# Fitting a minibinder to a strand edge of a histidine phosphatase

A phenylalanine on a surface loop marks this site, which also takes in a β-strand edge and a nearby hydrophobic patch. The target is a histidine phosphatase family protein from Actinomycetes, and the design is an 81-residue minibinder.

Target sequence: MELALVRHAEPDRPEDQELRRDPGLSTAGREQARALAHRLRRGTWSALYASPQRRASETAAVIADVLGLEPRIAAGLAEFDYGRPYIHLEDLMRTGNDMMAAFRREDFSAYGTDAETIRHNSIEAIESIIAEHPGKRVVVVTHGAVINSFVGSFLGSKKLVFHHPTYTGVTQVMASRRGDREITCLNDSTHLRLPWPALCEQEMR

Starting binder: MKSPFGPGTVAYQVDFPDKDAVKETVSLFKKSGKKRAIVFVPKKLDFSSSEYKIFTFDFEKDDDSFDKTLKELLDFLDTLN

The two are predicted to dock like this:
Amino acid sequence: MELALVRHAEPDRPEDQELRRDPGLSTAGREQARALAHRLRRGTWSALYASPQRRASETAAVIADVLGLEPRIAAGLAEFDYGRPYIHLEDLMRTGNDMMAAFRREDFSAYGTDAETIRHNSIEAIESIIAEHPGKRVVVVTHGAVINSFVGSFLGSKKLVFHHPTYTGVTQVMASRRGDREITCLNDSTHLRLPWPALCEQEMR
Amino acid sequence: MKSPFGPGTVAYQVDFPDKDAVKETVSLFKKSGKKRAIVFVPKKLDFSSSEYKIFTFDFEKDDDSFDKTLKELLDFLDTLN
Repeated sequence: MELALVRHAEPDRPEDQELRRDPGLSTAGREQARALAHRLRRGTWSALYASPQRRASETAAVIADVLGLEPRIAAGLAEFDYGRPYIHLEDLMRTGNDMMAAFRREDFSAYGTDAETIRHNSIEAIESIIAEHPGKRVVVVTHGAVINSFVGSFLGSKKLVFHHPTYTGVTQVMASRRGDREITCLNDSTHLRLPWPALCEQEMR
Repeated sequence: MKSPFGPGTVAYQVDFPDKDAVKETVSLFKKSGKKRAIVFVPKKLDFSSSEYKIFTFDFEKDDDSFDKTLKELLDFLDTLN
């Protein structure tokens, strides 16, 4: 079976504090999600999963509209901030914020969790999707720590934050019934900048 | 989805210029037994590898450099198999 693991599109920055806790997509985020959806339309997909958080579920809604699939919400696809105010990770990275430094040291105690719990829940959620869809192609709209936890588990990463998934970045994994996991694409966002199908969908001549 | 690059190959696109993260990820590809990685990095990162093909790009500029990078990639892919 094949997975397309997608980081959600760009979240909005609303003035209302309640909306900022779990923001939907910005105008640019909707454009990113549409670009991704048109790329995915070139293939055949059997299922679409999403995190319950608005930034992911709204990304999935745009994809669902183009692909004609119903998104399935899975709680295990949520980021470690679920139930807490959202903080734009890109802002933390640009400013060198102490919170980003904490995450790089695997200190998630500000969120009442730890890296082992994040890894366990993320891997269990994705492995459950793999097990349900033998021989199928599935889109999973989720978050950076979930993607990194799953990919890191079979690449042998000792760090949760070993790379930075971008908005609508696509990570493609081949999963066999024997338990083999092979990454073919890490963080492909070419649908935002280059003519698709330059990287992952290109047929060899 | 088929891999256009064949077995044991991975494509990796770096959008955020964190050199330590790129080094870590490339190291993981090697440890996992990837024979090839095709890595796209921003020019300002100044990243190189003796083991993997590195393409540099500047997608912040709307000019012909993107077409040149695409041509270089397609030419490289033609040398595979």

The binder's first helix lies against that phenylalanine, F162, and against target L155 and L186. Its first strand pairs with the target backbone at T184 and L186, and the following loop makes polar contacts. Every residue numbered above 81 in this account belongs to the target. The structures, and the direction of each change in binding, are computed predictions that no measurement has confirmed. Each mutant is made from the incumbent, the best design so far, and compared with it.

## 1. F29→I

Binder F29, in the first helix, rests against target L155 and L186. With isoleucine there, the mutant ranks lower. I29 only grazes I183 and L186 and no longer reaches L155, so the shorter, branched side chain probably underfills this hydrophobic patch.

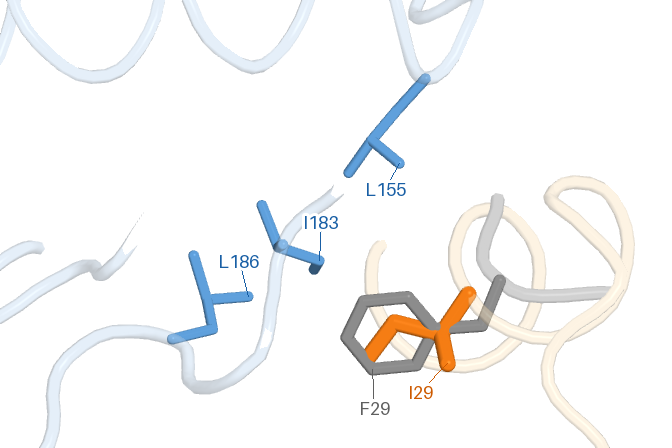
F29→I beside target L155, I183 and L186, with the old side chain gray, the new one orange and target residues blue. These views use one predicted model apiece and draw its polar contacts as dashes; a bond that most other predictions lack is treated as absent in the text.

## 2. F5→N

F5, in the binder's N-terminal loop, leans on target L199. The asparagine mutant scores far below the incumbent. It cannot be placed reliably on the target, so there are no new contacts to read, but a small amide is plausibly a poor partner for leucine.

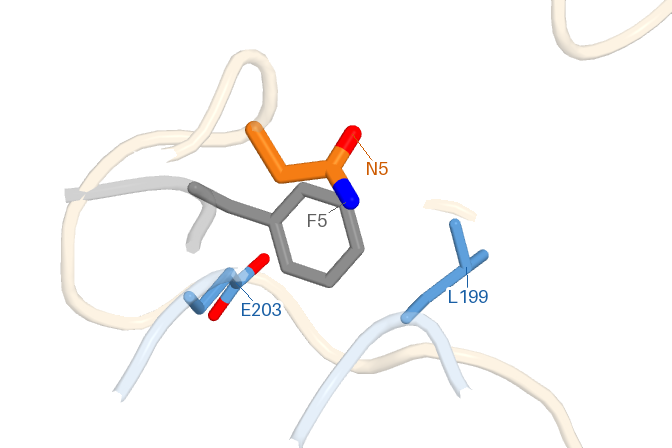
F5→N with target L199 and E203.

## 3. Y12→R and K34→W

Binder Y12, on the pairing strand, contacts target L186. K34, in a loop, forms a salt bridge with target E182 and lies against I183, hydrogen-bonding to its backbone. Together the mutations are expected to reduce affinity sharply, and the binding geometry becomes uncertain. A charge beside L186 or a bulky indole near I183 could be responsible; this mutant cannot separate them.

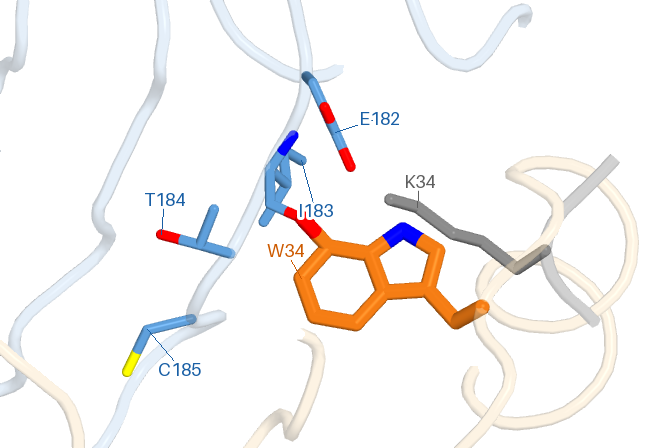
K34→W with target E182, I183, T184 and C185.

## 4. E24→V

E24, in the binder's first helix, lies against target F162. Valine ranks far lower, with no dependable placement of the binder. Glutamate's methylenes may reach the ring where valine cannot, and β-branching may also weaken the helix.

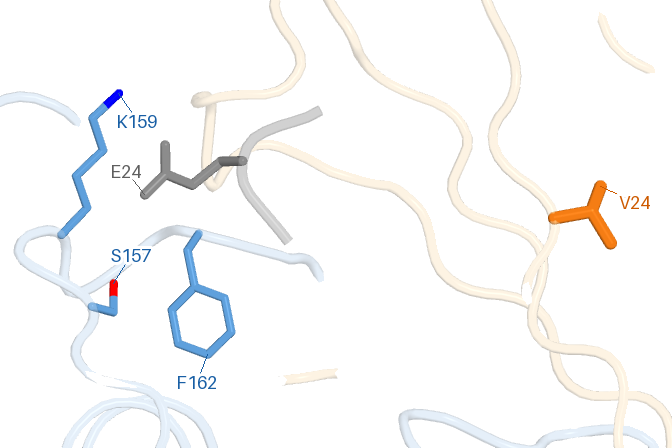
E24→V, laid onto the incumbent's pose, with target S157, K159 and F162.

## 5. Y12→F and K34→V

This pair takes the hydroxyl from binder Y12, beside target L186, and removes the lysine that engages E182 and I183. The mutant scores about level with the incumbent and is not kept. F12 still meets L186, while V34 makes no lasting contact. Binder P4 picks up W196 and L199, and F29 trades L155 for I183. Neither the hydroxyl nor the salt bridge looks essential, though gains could be masking losses.

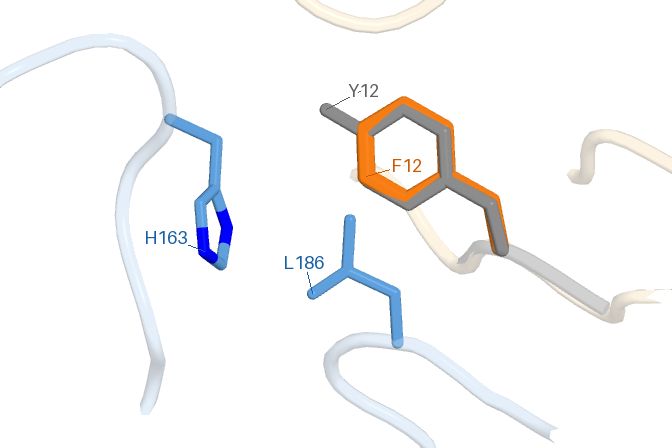
Y12→F with target H163 and L186.

## 6. D15→P

From the loop after the pairing strand, binder D15 hydrogen-bonds to target T166 and S189. Proline is expected to reduce affinity. It touches H164 and T166 but cannot make those bonds, and the salt bridge from binder D18 to target R104 also disappears. Nonpolar contact seems a poor exchange for this polar network.

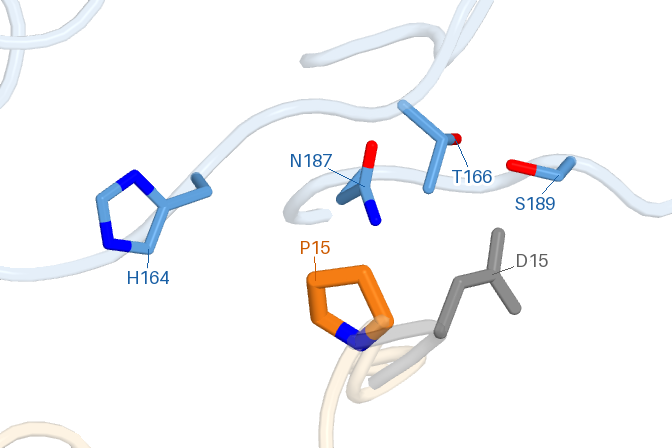
D15→P with target H164, T166, N187 and S189.

## 7. F5→L and A21→K

Binder F5 contacts target L199, while A21, in the first helix, just brushes F162, H163 and H164. The double mutant ranks far lower and has no trustworthy docked arrangement. Lysine may crowd the target loop, or position 5 may need its ring, which would also fit the asparagine result. Neither mutation is tested alone.

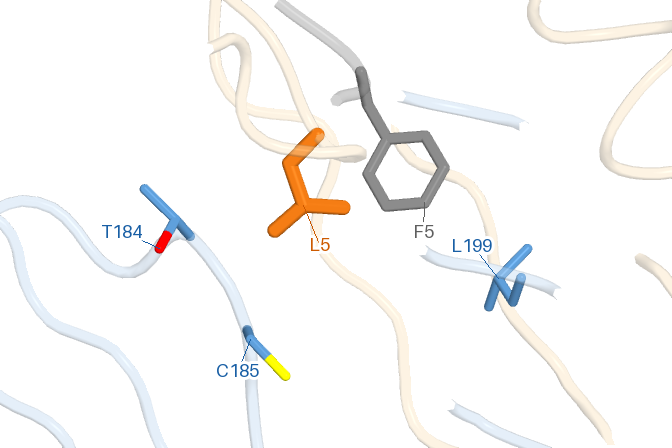
F5→L with target T184, C185 and L199.

## 8. L28→Y

On the binder helix, L28 sits among target L155, S157 and F162. Tyrosine leaves the ranking essentially unchanged, so leucine stays. Y28 keeps S157 and F162, exchanges L155 for G156, and hydrogen-bonds to the K158 backbone. The position apparently has room for a ring, with the new contacts roughly repaying the lost one.

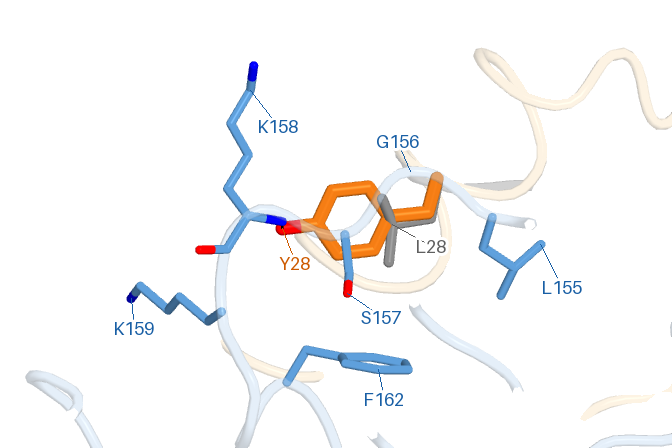
L28→Y with target L155, G156, S157, K158, K159 and F162.

## 9. V10→F

V10, on the binder's pairing strand, touches target I183 and T184. Phenylalanine scores below the incumbent. The ring extends to C185 and L186, but backbone hydrogen bonding between binder A11 and T184 is lost, as is the contact of binder L28 with L155. The added bulk probably pries the paired strands apart at this end.

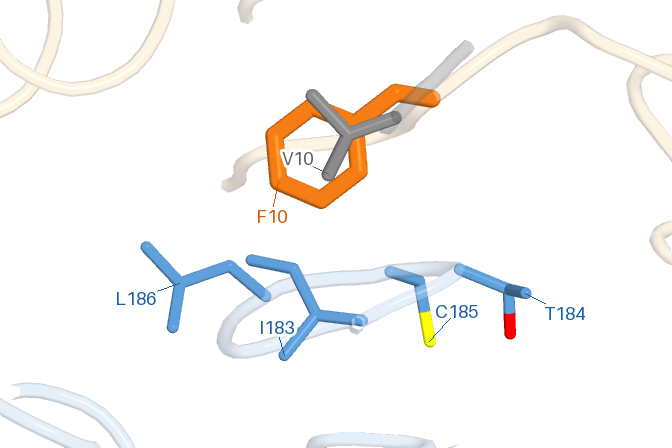
V10→F with target I183, T184, C185 and L186.

## 10. F29→Y

This mutation adds a hydroxyl to the binder ring that meets target L155 and L186. It is expected to reduce affinity greatly, and no well-defined complex emerges. Burying a polar group among leucines is the likely cost. Taken with the isoleucine mutant, this suggests the patch needs both reach and a nonpolar tip.

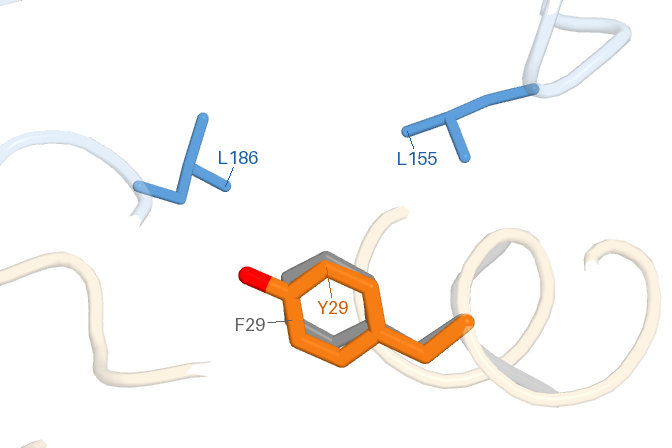
F29→Y with target L155 and L186.

## 11. A11→I and K34→I

Binder A11 pairs through its backbone with target T184 and L186, and K34 engages E182 and I183. With isoleucine at both positions, the mutant ranks higher and becomes the incumbent. I11 preserves the pairing and adds contact with D188, while I34 stays against I183 without the lysine's polar bonds. Binder F29 moves from L155 to I183, and D15 loses its bond to S189. A β-branched residue suits a strand, and a hydrophobic one suits I183, so either mutation could supply the gain.

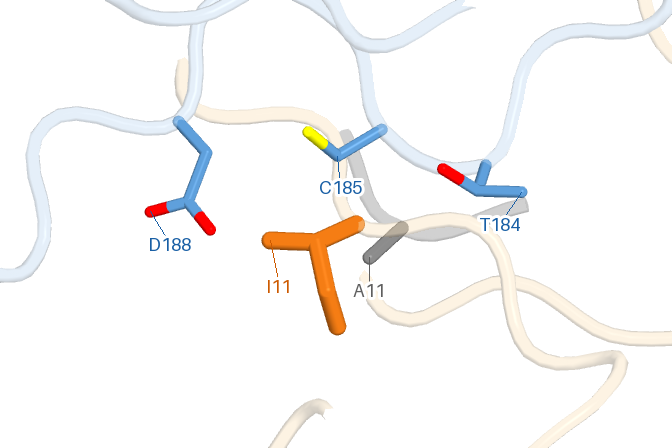
A11→I with target T184, C185 and D188.

## 12. I11→L

The binder's new I11 bonds to the target backbone and touches D188. Leucine scores about the same, and isoleucine is retained. The contacts are unchanged, which suggests that β-branching is not essential here.

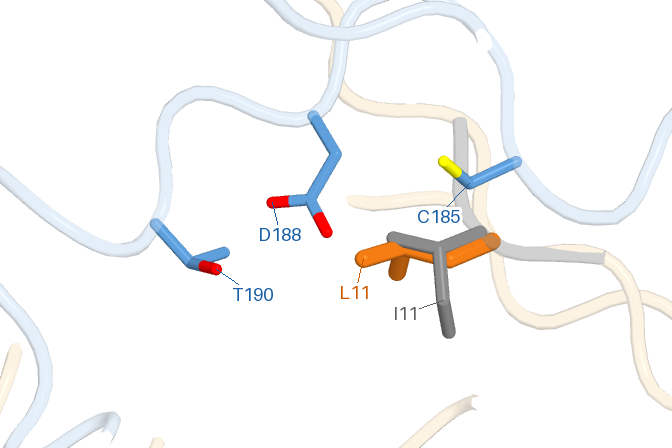
I11→L with target C185, D188 and T190.

## 13. N81→Q

N81, the binder's last residue, has no persistent contact with the target. Glutamine ranks alongside the incumbent and is not adopted. It also stays clear of the interface, which presumably explains the indifference.

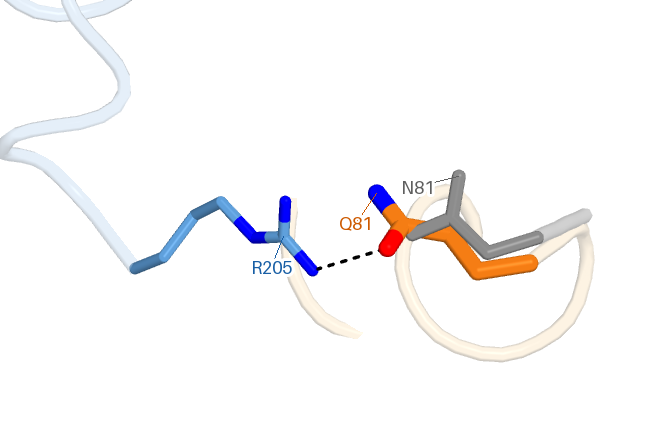
N81→Q with target R205.

## 14. F47→G

F47 sits in a binder loop and makes no stable contact with the target. Glycine is expected to enhance affinity substantially, and this mutant becomes the incumbent. G47 only skims target R193, but the whole binder shifts. Its D15 regains the bond to S189, and F29 and S32 settle against L155, while F29 and I34 leave I183 and F59 leaves R193. The local contact does not explain so large a gain. Removing the ring, or freeing the backbone, may let the rest of the interface seat better.

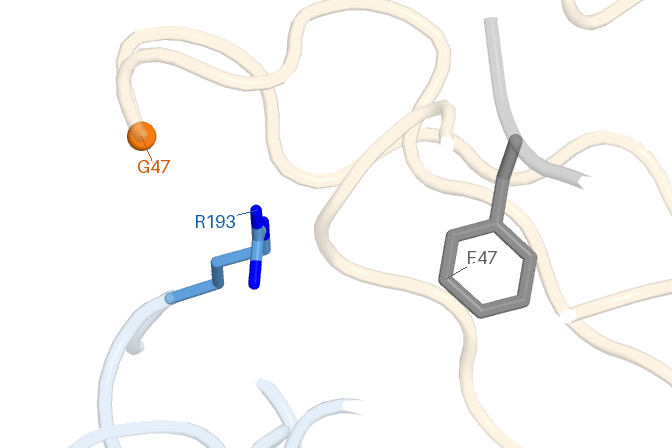
F47→G, with the old binder laid onto the new pose, near target R193.

## 15. V10→Y and Q13→H

Binder V10 now touches target I183, T184 and C185. On the same strand, Q13 bonds through its backbone to L186 and N187, and through its side chain to S189. The double mutant scores far below the incumbent. Y10 contacts E182 and I183 but not T184 or C185. H13 keeps the backbone bonds but gives up S189 to lie against N187 and D188. Both changes could hurt: an aromatic at position 10 has already fared poorly, and histidine seems unable to reproduce the glutamine's bonding.

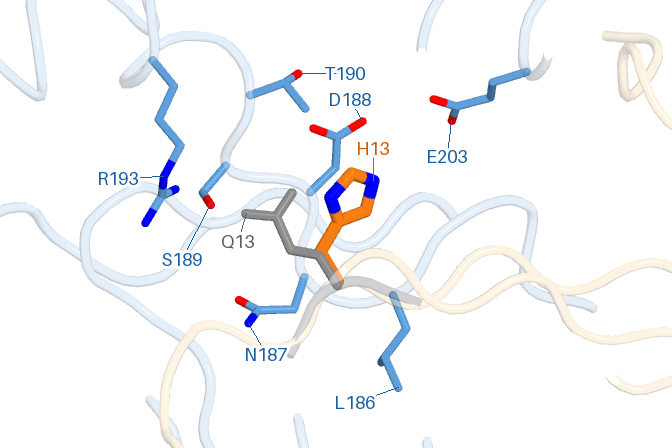
Q13→H with target L186, N187, D188, S189, T190, R193 and E203.

## 16. F40→Y

F40, on the binder's second strand, rests on target L199. Tyrosine brings no appreciable change in predicted affinity, so F40 remains. The ring keeps its L199 contact, and the hydroxyl probably finds room or solvent here that it lacks at position 29.

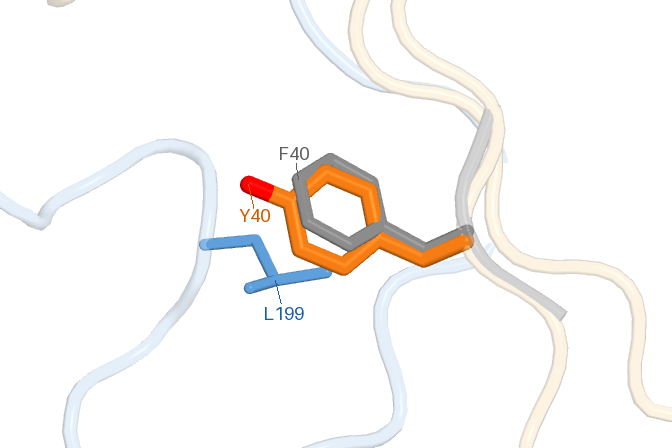
F40→Y with target L199.

## 17. F40→Y and K44→S

The same mutation beside target L199 is now combined with shortening K44, a binder loop residue in glancing contact with R193. The pair ranks about even with the incumbent and is not carried forward. Y40 and S44 keep those contacts, and binder M1 picks up target M174. The lysine evidently contributes little, as seems reasonable beside another positive charge.

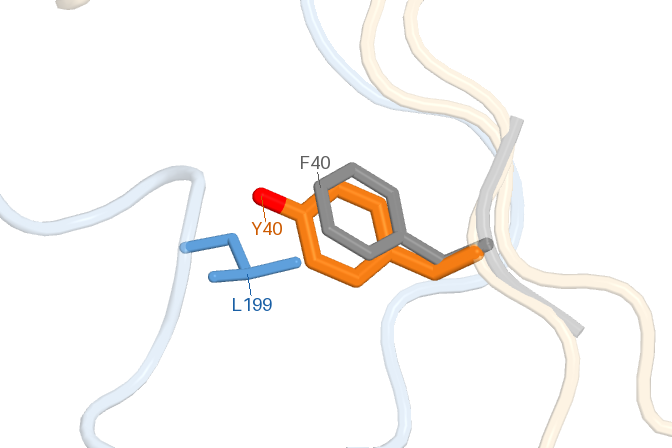
F40→Y in the double mutant, with target L199.

## 18. E24→Y and G47→Y

Binder E24 now lies along target K159 and F162, and G47 is at the fringe of R193. With tyrosine at both, the mutant ranks far lower. Y24 keeps its neighbours and adds hydrogen bonds to S157 and the K158 backbone, while Y47 finds no lasting partner. The binder shifts again: Q13 loses its side-chain contact with S189, S32 leaves L155, and F29 and I34 return to I183. A ring at position 47 may undo the seating that glycine allowed, although E24→Y could share the blame.

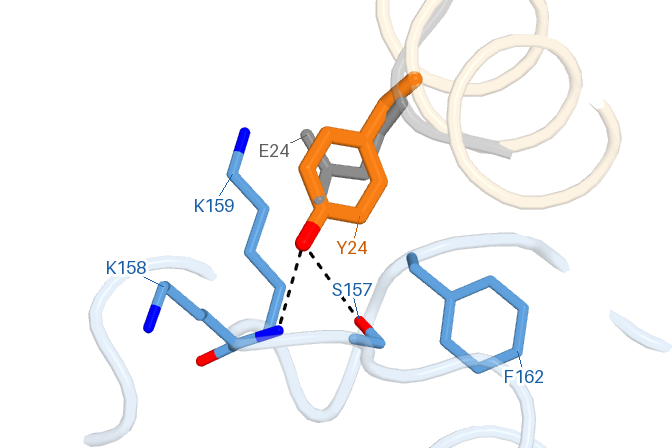
E24→Y with target S157, K158, K159 and F162.

## What this target wants from a binder

The best design is mutant 14, which carries A11→I, K34→I and F47→G. It ranks far higher than the start, and its interface is predicted with confidence.

Final binder: MKSPFGPGTVIYQVDFPDKDAVKETVSLFKKSGIKRAIVFVPKKLDGSSSEYKIFTFDFEKDDDSFDKTLKELLDFLDTLN

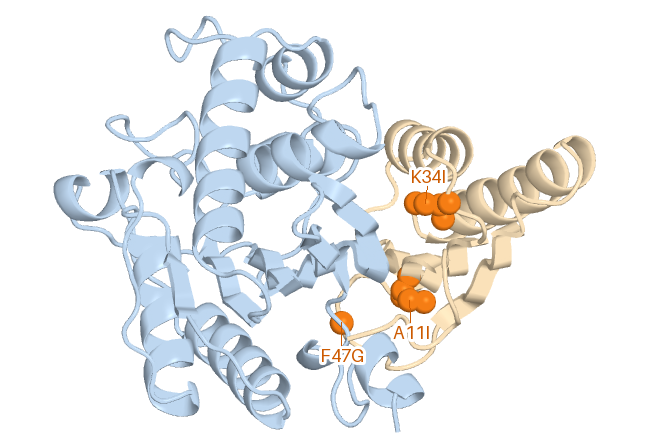
The final complex, with the target pale blue, the binder pale orange and the side chains that differ from the start as orange spheres.

The predictions favor an undisturbed strand pairing, from binder positions 11 and 13 to target T184, L186 and N187. Position 10 does better with compact valine than with an aromatic. Position 11 takes isoleucine or leucine, and in the final model I11 lies against target C185, L199 and C200. Further along, the favored chemistry is polar: binder Q13 and D15 bond to S189, D15 also engages T166 and R193, and D18, never mutated, pairs with R104.

On the binder helix, the predictions favor phenylalanine at 29 against target L155 and L186, and keeping glutamate at 24 beside F162. Binder F5, which ends up against E203, is also best kept. Positions 28 and 40 tolerate tyrosine, and position 34 can do without its salt bridge. Glycine is favored at 47, apparently for how it lets the binder sit.

The changes to avoid are a shorter or more polar side chain at 29, asparagine at 5, proline at 15, valine at 24, and rings at 10 or 47. In these models, extra contacts do not make up for disturbing the strand pairing or the polar network beside it.